Biochemist: The target is the RcsF protein from Pseudidiomarina sediminum, and the site is a surface of helices, loops and strands.

Target sequence: MRLWLAALVALGSLAGCATVPESIPAGELERASQVEFIQPYELSRTDVSFTHLGTVYGASCQSPLASEKASQQVAMIRLKLATLEQQGNRVVFKRCEQNGEGSCSSGWRCEGEAYQMNPLR

Starting binder: QGHYRRFSSFEEAVRYLAEQADRAERTGNEGYMLEAARSFLDNYRDLSFEEQSRKAQQALDRLLFELPMDTFYRLREILLEELYYREQLRRQQ

In silico complex, binder last:
């Protein structure tokens, strides 16, 4: 009986390779909601003004000791947070790429162009 | 025009977007994403453009964690293009 249980457990344990993506605290999600992704053609609007604030980056990094895998989704939210830190409220998404910079065992980095959109005055 | 779906909650509308995006991928028919995007925006058609844009972005923030990334990017493109198209039409009065 114990030999059979050990064999079944060994076979079943290989199917349990679940990596949990890095989570974002609810407070960070709320802050990120102040920034909207926009398409480049929206910069042609005549009912608002846009101030270009520069290139921004968001990253997700799994440290060697962490069980949470780096996630492209988290990097995209952090791209919005980086925009907010530049006093922006709009970001034009450019790309996300996997990277292994520094001590990250897995990593994602997203790039965008930050803007402040204001009503005309 | 036709039959526009009405949603009883924002959560129901977001779920419909997710379901139709999955259906579009399973069938290879992007028409399900476009129909879903139109139904979503119709539910908020009485709001200002800024408020509709905010609703769309809130939905996309939720869906970012519920859809495969390439499905998410395609749905986002379709939803935001429809939103902008509607605003352009509104301004051509």
């Amino acid at each position: 009986m114990r030999l059979w249980l050990a064999a079944l457990v060994a076979l079943g344990s290989l199917a349990g390779c679940a990596t949990v993506p890095e989570s974002i605290p609810a407070g960070e999600l709320e802050r990120a909601s102040q920034v909207e992704f926009i398409q480049p053609y929206e910069l042609s609007r005549t009912d608002v003004s846009f101030t270009h604030l520069g290139t921004v980056y968001g990253a997700s990094c799994q440290s060697p000791l962490a069980s949470e895998k780096a996630s492209q989704q988290v990097a995209m939210i952090r791209l919005k947070l980086a925009t907010l830190e530049q006093q922006g409220n709009r970001v034009v998404f450019k790309r996300c790429e996997q990277n292994g910079e520094g001590s990250c065992s897995s990593g994602w980095r997203c790039e965008g162009e930050a803007y402040q959109m204001n009503p005309l005055r | 025009q036709g039959h526009y779906r009405r949603f009883s909650s924002f959560e129901e509308a977001v779920r419909y977007l997710a379901e139709q995006a999955d259906r579009a991928e399973r069938t290879g028919n992007e028409g399900y994403m476009l129909e879903a995007a139109r139904s979503f925006l119709d539910n908020y058609r009485d709001l200002s453009f800024e408020e509709q844009s905010r609703k769309a972005q809130q939905a996309l923030d939720r869906l970012l964690f519920e859809l495969p990334m390439d499905t998410f990017y395609r749905l986002r493109e379709i939803l935001l293009e429809e939103l902008y198209y509607r605003e352009q039409l509104r301004r051509q009065q």

How do they meet?

Structural biologist: All structures and binding effects here are computed, not measured. The binder's helices 3 and 4 lie against a target loop around F37, the helix bearing M76 and I77, and a patch around Y41 and R45.

Biochemist: Would the binder's R15->E candidate bind more weakly than the starting design, or more strongly?

Structural biologist: Probably neither; the predictions are roughly equal. This helix 1 position makes no stable target contact with either charge. The starting design stays.

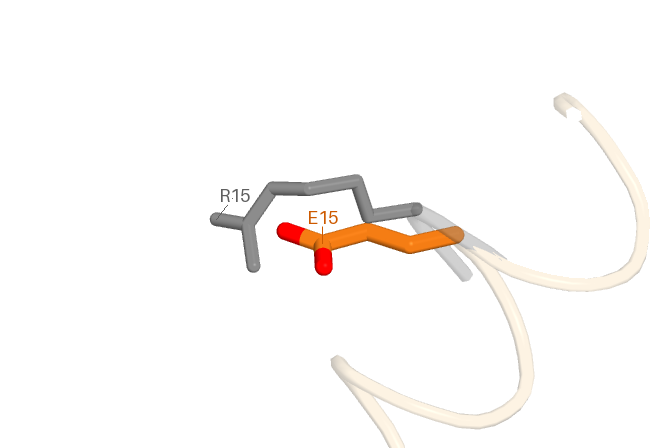
R15->E, with no target residue near enough to draw; close-ups show old side chains in gray, new ones in orange and target residues in blue. Here and below, any dashes link polar atoms that lie close in one sampled model; some don't hold up in repeat predictions, and the text doesn't count them.

Biochemist: Tell me whether Q57->V + R91->N gains or loses affinity.

Structural biologist: It loses a great deal of predicted affinity. Q57, in helix 3, hydrogen-bonds to the target's F37 backbone, which a valine side chain cannot do. R91, in helix 4, forms a salt bridge with the target's D47, which needs its charge. The candidate has no reliable pose, and either mutation could be responsible.

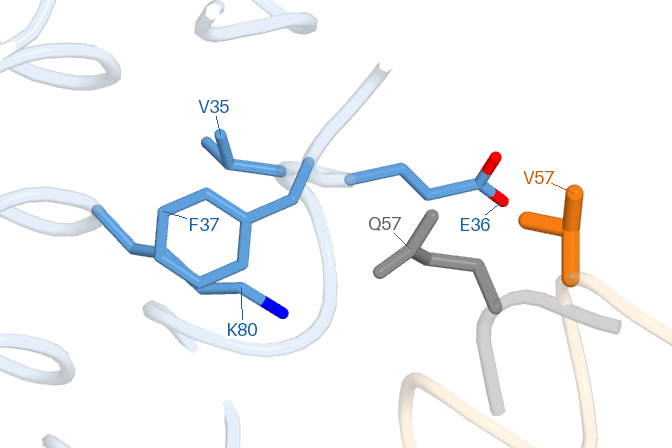
Q57->V beside target residues V35, E36, F37 and K80.

Biochemist: If Q57->E alone were built, would it beat the starting design?

Structural biologist: Probably not; it is predicted to fall short. Its placement is uncertain, but glutamate lacks the amide NH2 that can donate a hydrogen bond to the target's backbone, and its charge may be repelled by the target's E36.

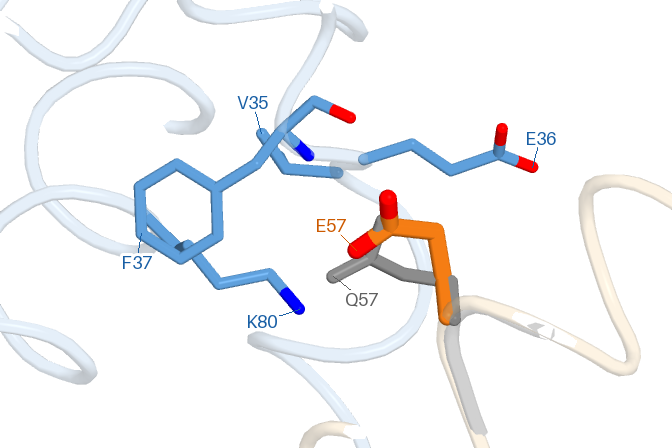
Q57->E laid onto the earlier pose, with target residues V35, E36, F37 and K80.

Biochemist: Does binding rise after L80->F?

Structural biologist: No, predicted binding falls. The binder's L80, in helix 4, only grazes the target's F37, Q39 and Y41. A rigid ring may fit poorly against that partly polar surface, though the candidate cannot be placed with confidence.

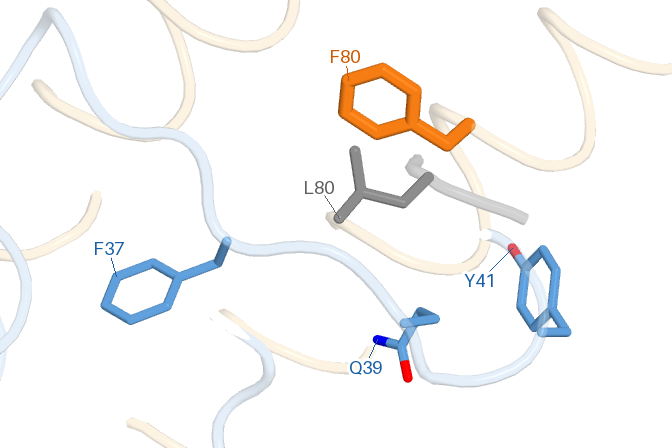
L80->F near target residues F37, Q39 and Y41.

Biochemist: Would Y73->V bind more weakly or more strongly?

Structural biologist: Far more weakly, by the prediction. The binder's Y73, in helix 4, hydrogen-bonds to the target's Q72 and rests against its M76 and F93. No dependable pose emerges, but valine is presumably too short for those contacts, and it has no hydroxyl.

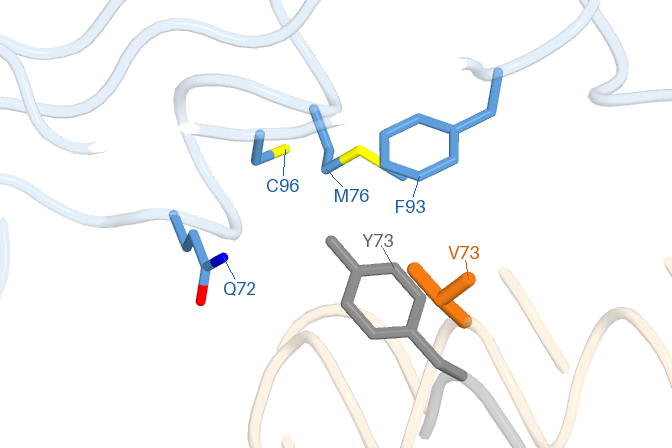
Y73->V with target residues Q72, M76, F93 and C96.

Biochemist: Does L64->S gain or lose affinity?

Structural biologist: It loses heavily in the model, leaving the binding arrangement unclear. L64, in helix 3, nestles against the target's Q73, M76 and I77. A small polar serine would probably leave that largely hydrophobic patch uncovered.

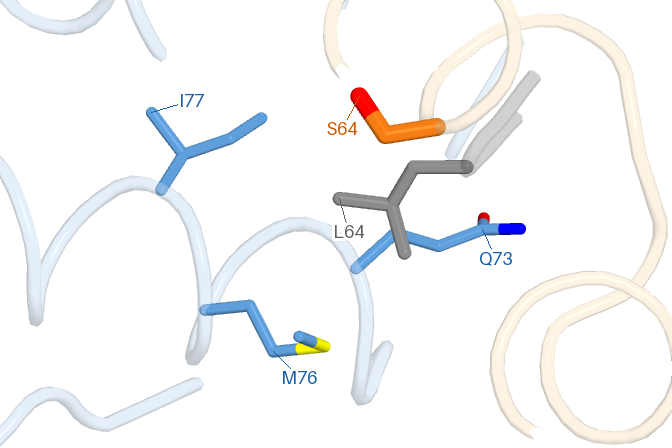
L64->S facing target residues Q73, M76 and I77.

Biochemist: Suppose E35->Q + Y84->W were built. Would it beat the starting design?

Structural biologist: Most likely yes, by a wide predicted margin. Position 35, in helix 2, has no lasting target contact before or after. In helix 4, Y84 lies against the target's Y41, while W84 also reaches E42 and R45. Elsewhere, the binder's F65 gains contact with the target's L29, and its E50 comes near the like-charged D47. The broader ring is a plausible cause, but neither mutation is tested alone. Both carry forward in the best design so far.

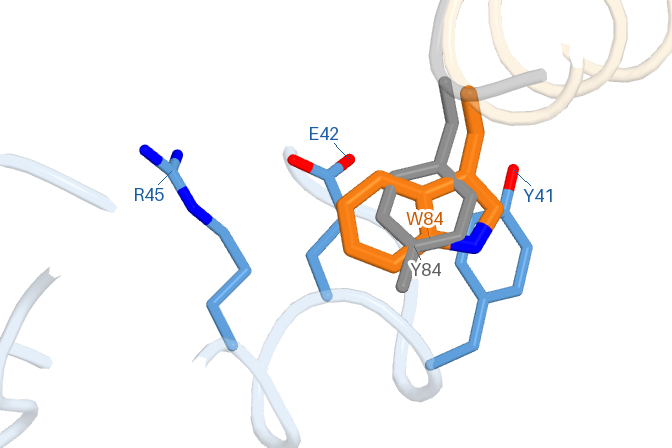
Y84->W with target residues Y41, E42 and R45.

Biochemist: On that background, does binding rise after Q57->L?

Structural biologist: No, it is predicted to fall sharply, with no trustworthy pose. Q57 still touches the target's E36 and bonds to the F37 backbone. Leucine has similar bulk but no polar group, which suggests that the hydrogen bond matters.

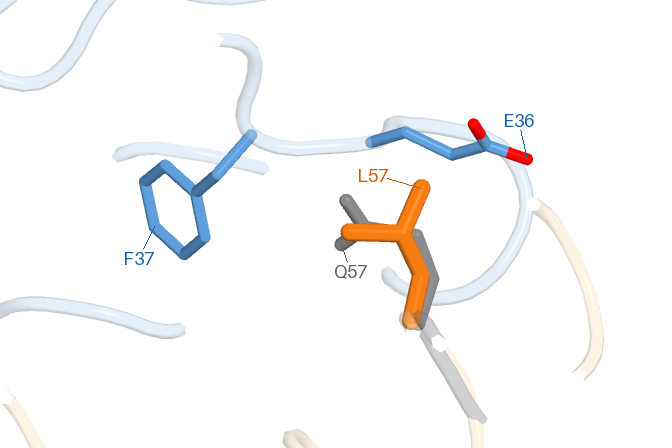
Q57->L laid onto the earlier pose, with target residues E36 and F37.

Biochemist: Would R26->Y be weaker or stronger than the best design so far?

Structural biologist: Probably neither; they are modelled as about equal. Neither side chain at this helix 1 position holds a target contact. A backbone hydrogen bond between the binder's L80 and the target's Y41 disappears at no evident cost. The mutation is not kept.

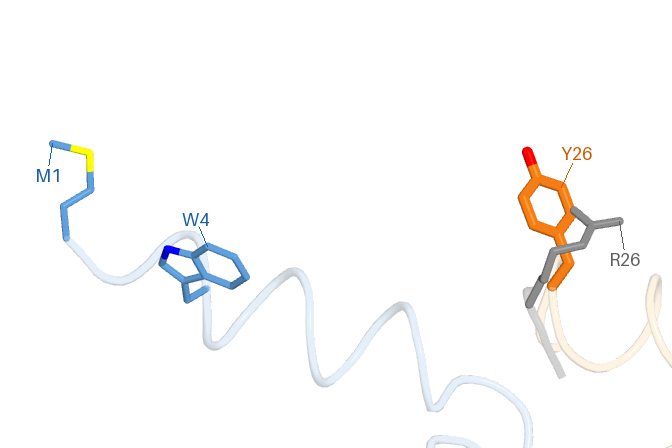
R26->Y with target residues M1 and W4.

Biochemist: Tell me whether S53->T + L80->M gains or loses affinity.

Structural biologist: It loses much of its predicted affinity. S53, in helix 3, now just brushes the target's E36, while L80 sits against Q39. Branched threonine might crowd the loop, or methionine might suit Q39 poorly. With paired mutations and an unresolved pose, the cause stays open.

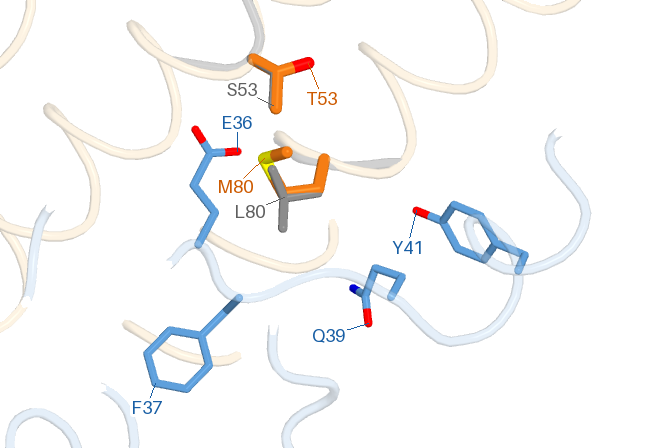
S53->T + L80->M laid onto the earlier pose, with target residues E36, F37, Q39 and Y41.

Biochemist: If F65->W were built, would it beat the best design so far?

Structural biologist: Probably not; they are predicted to be even. F65, in helix 3, touches the target's L29, Q73 and I77. Tryptophan keeps Q73 and I77 but gives up L29, and the binder's L64 loses contact with the target's M76. The larger ring may compensate, but F65 stays.

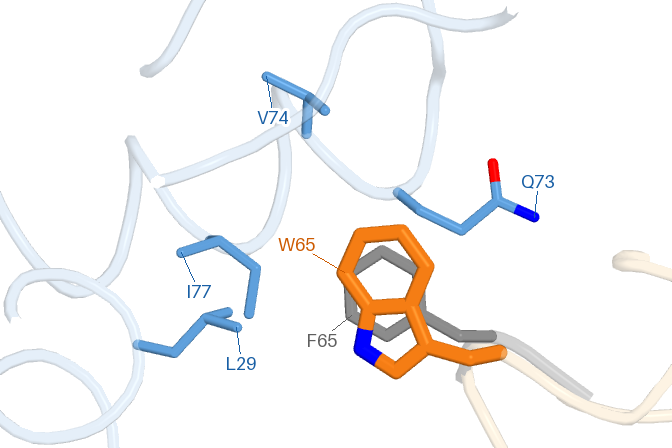
F65->W among target residues L29, Q73, V74 and I77.

Biochemist: Does binding rise after F65->N + R91->E?

Structural biologist: No, computed binding drops steeply, and the binder's placement becomes doubtful. Asparagine removes the ring from the target's L29 and I77. Glutamate relieves a like-charge pairing with the target's R45, but replaces the D47 salt bridge with possible repulsion. Either mutation could explain the drop.

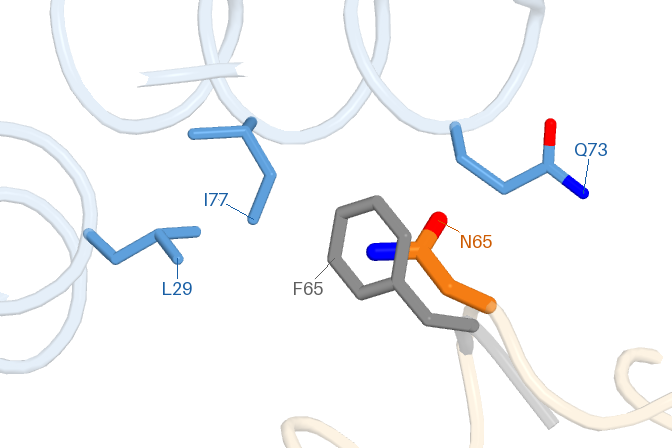
F65->N laid onto the earlier pose, with target residues L29, Q73 and I77.

Biochemist: Would S53->Y bind more weakly or more strongly?

Structural biologist: Much more weakly, the model suggests. Serine makes only light contact with the target's E36, yet there may be no room for a ring beside that loop. Without a credible pose, crowding remains an inference.

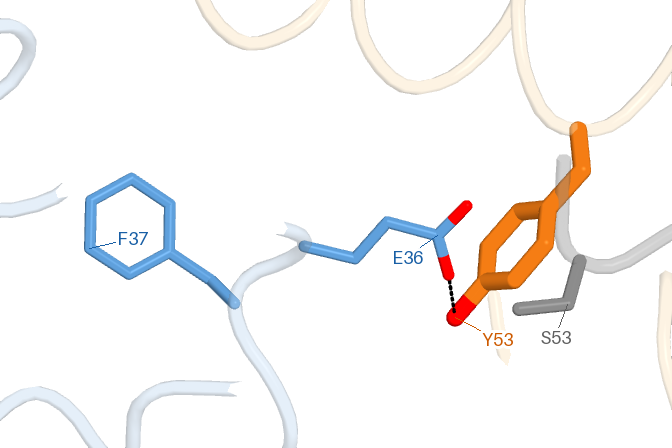
S53->Y beside target residues E36 and F37.

Biochemist: Does F65->L gain or lose affinity?

Structural biologist: It loses predicted affinity. Leucine only skims the target's L29, Q73 and I77, where phenylalanine sits snugly. The binder's M69 gains contact with the target's M76, and its E50 moves away from D47, but that is not enough. Since tryptophan is tolerated, this patch seems to need a large ring.

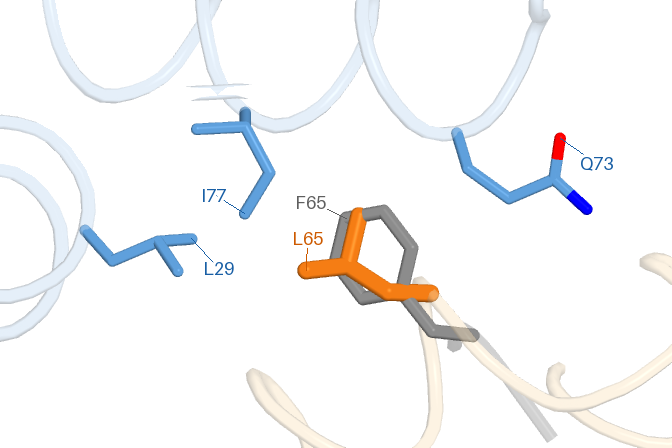
F65->L with target residues L29, Q73 and I77.

Biochemist: If Q57->N were built, would it beat the best design so far?

Structural biologist: Most likely yes, and the predicted gain is large. Asparagine keeps the contact with the target's E36 and the hydrogen bond to the F37 backbone. The binder's R76 gains contact with the target's F93, its E50 leaves the like-charged D47, and its L80 loses the backbone bond to Y41. A shorter amide may seat the helices better while preserving a bond that valine, glutamate and leucine cannot donate, though the contacts do not fully explain so large a gain. N57 carries forward.

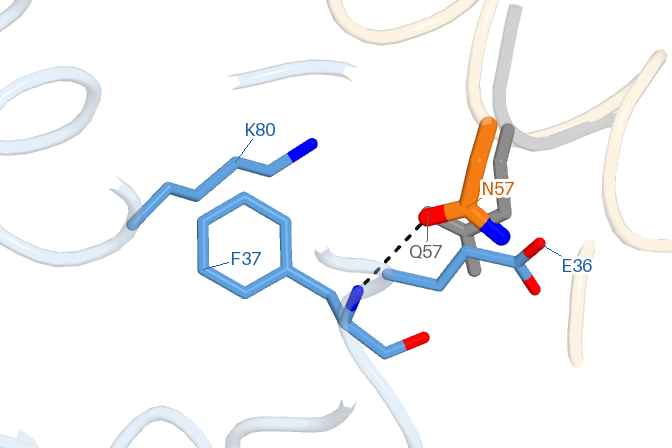
Q57->N with target residues E36, F37 and K80.

Biochemist: With N57 in place, does binding rise after L80->Q?

Structural biologist: Yes, predicted binding rises. Leucine simply leans on the target's Q39. Glutamine keeps that contact and adds hydrogen bonds to Q39 and the F37 backbone. The loop seems to reward a polar partner here, which neither phenylalanine nor methionine provides. Q80 is kept.

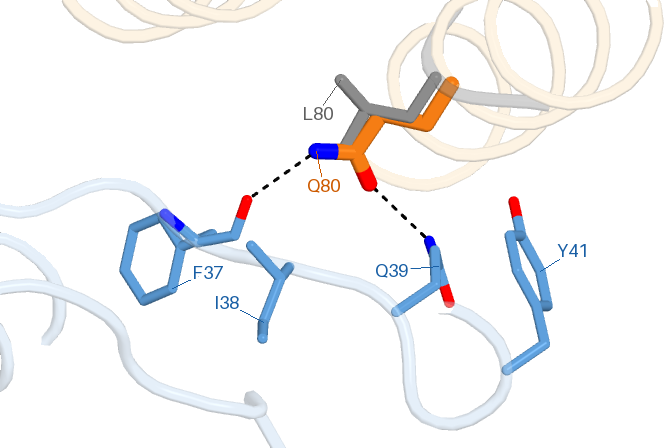
L80->Q with target residues F37, I38, Q39 and Y41.

Biochemist: Which design is best overall?

Structural biologist: The one with E35->Q + Q57->N + L80->Q + Y84->W. It is predicted to bind far better than the start, with a confidently modelled interface.

Final binder: QGHYRRFSSFEEAVRYLAEQADRAERTGNEGYMLQAARSFLDNYRDLSFEEQSRKANQALDRLLFELPMDTFYRLREILQEELWYREQLRRQQ

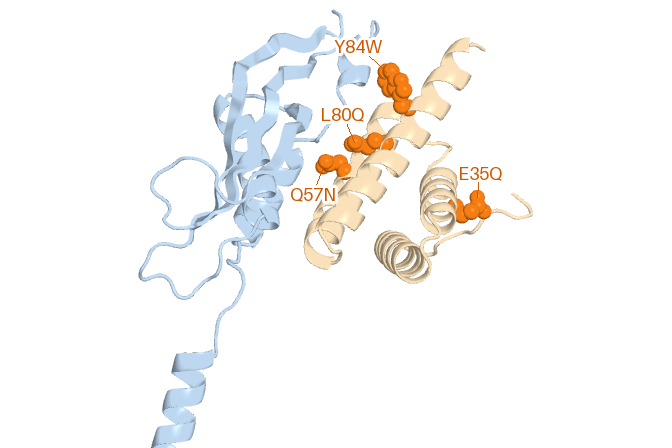
The final complex, with the target in pale blue, the binder in pale orange and side chains that differ from the start as orange spheres.

Biochemist: What does this target want from a binder?

Structural biologist: Along the target's E36 to Q39 loop, the predictions favor neutral amides at binder positions 57 and 80, with a small serine at 53. In the final model, Q80 bonds to that loop, while N57 touches E36 and bonds to the target's K80.

Against the target's M76 and I77 patch, they favor leucine at 64, a large aromatic at 65, and tyrosine at 73, whose hydroxyl can reach Q72. Tryptophan at 84 appears to suit the target's Y41, E42 and R45, although it arrives with a second mutation. Salt bridges join the binder's E50 to R45 and R90, D61 to K80, and R91 to D47, but none is tested alone.

The predictions argue against hydrophobic or acidic side chains at 57, rings at 53 or 80, and smaller side chains at 64, 65 or 73. The mutations at 15 and 26, which make no steady contact with the target, change little.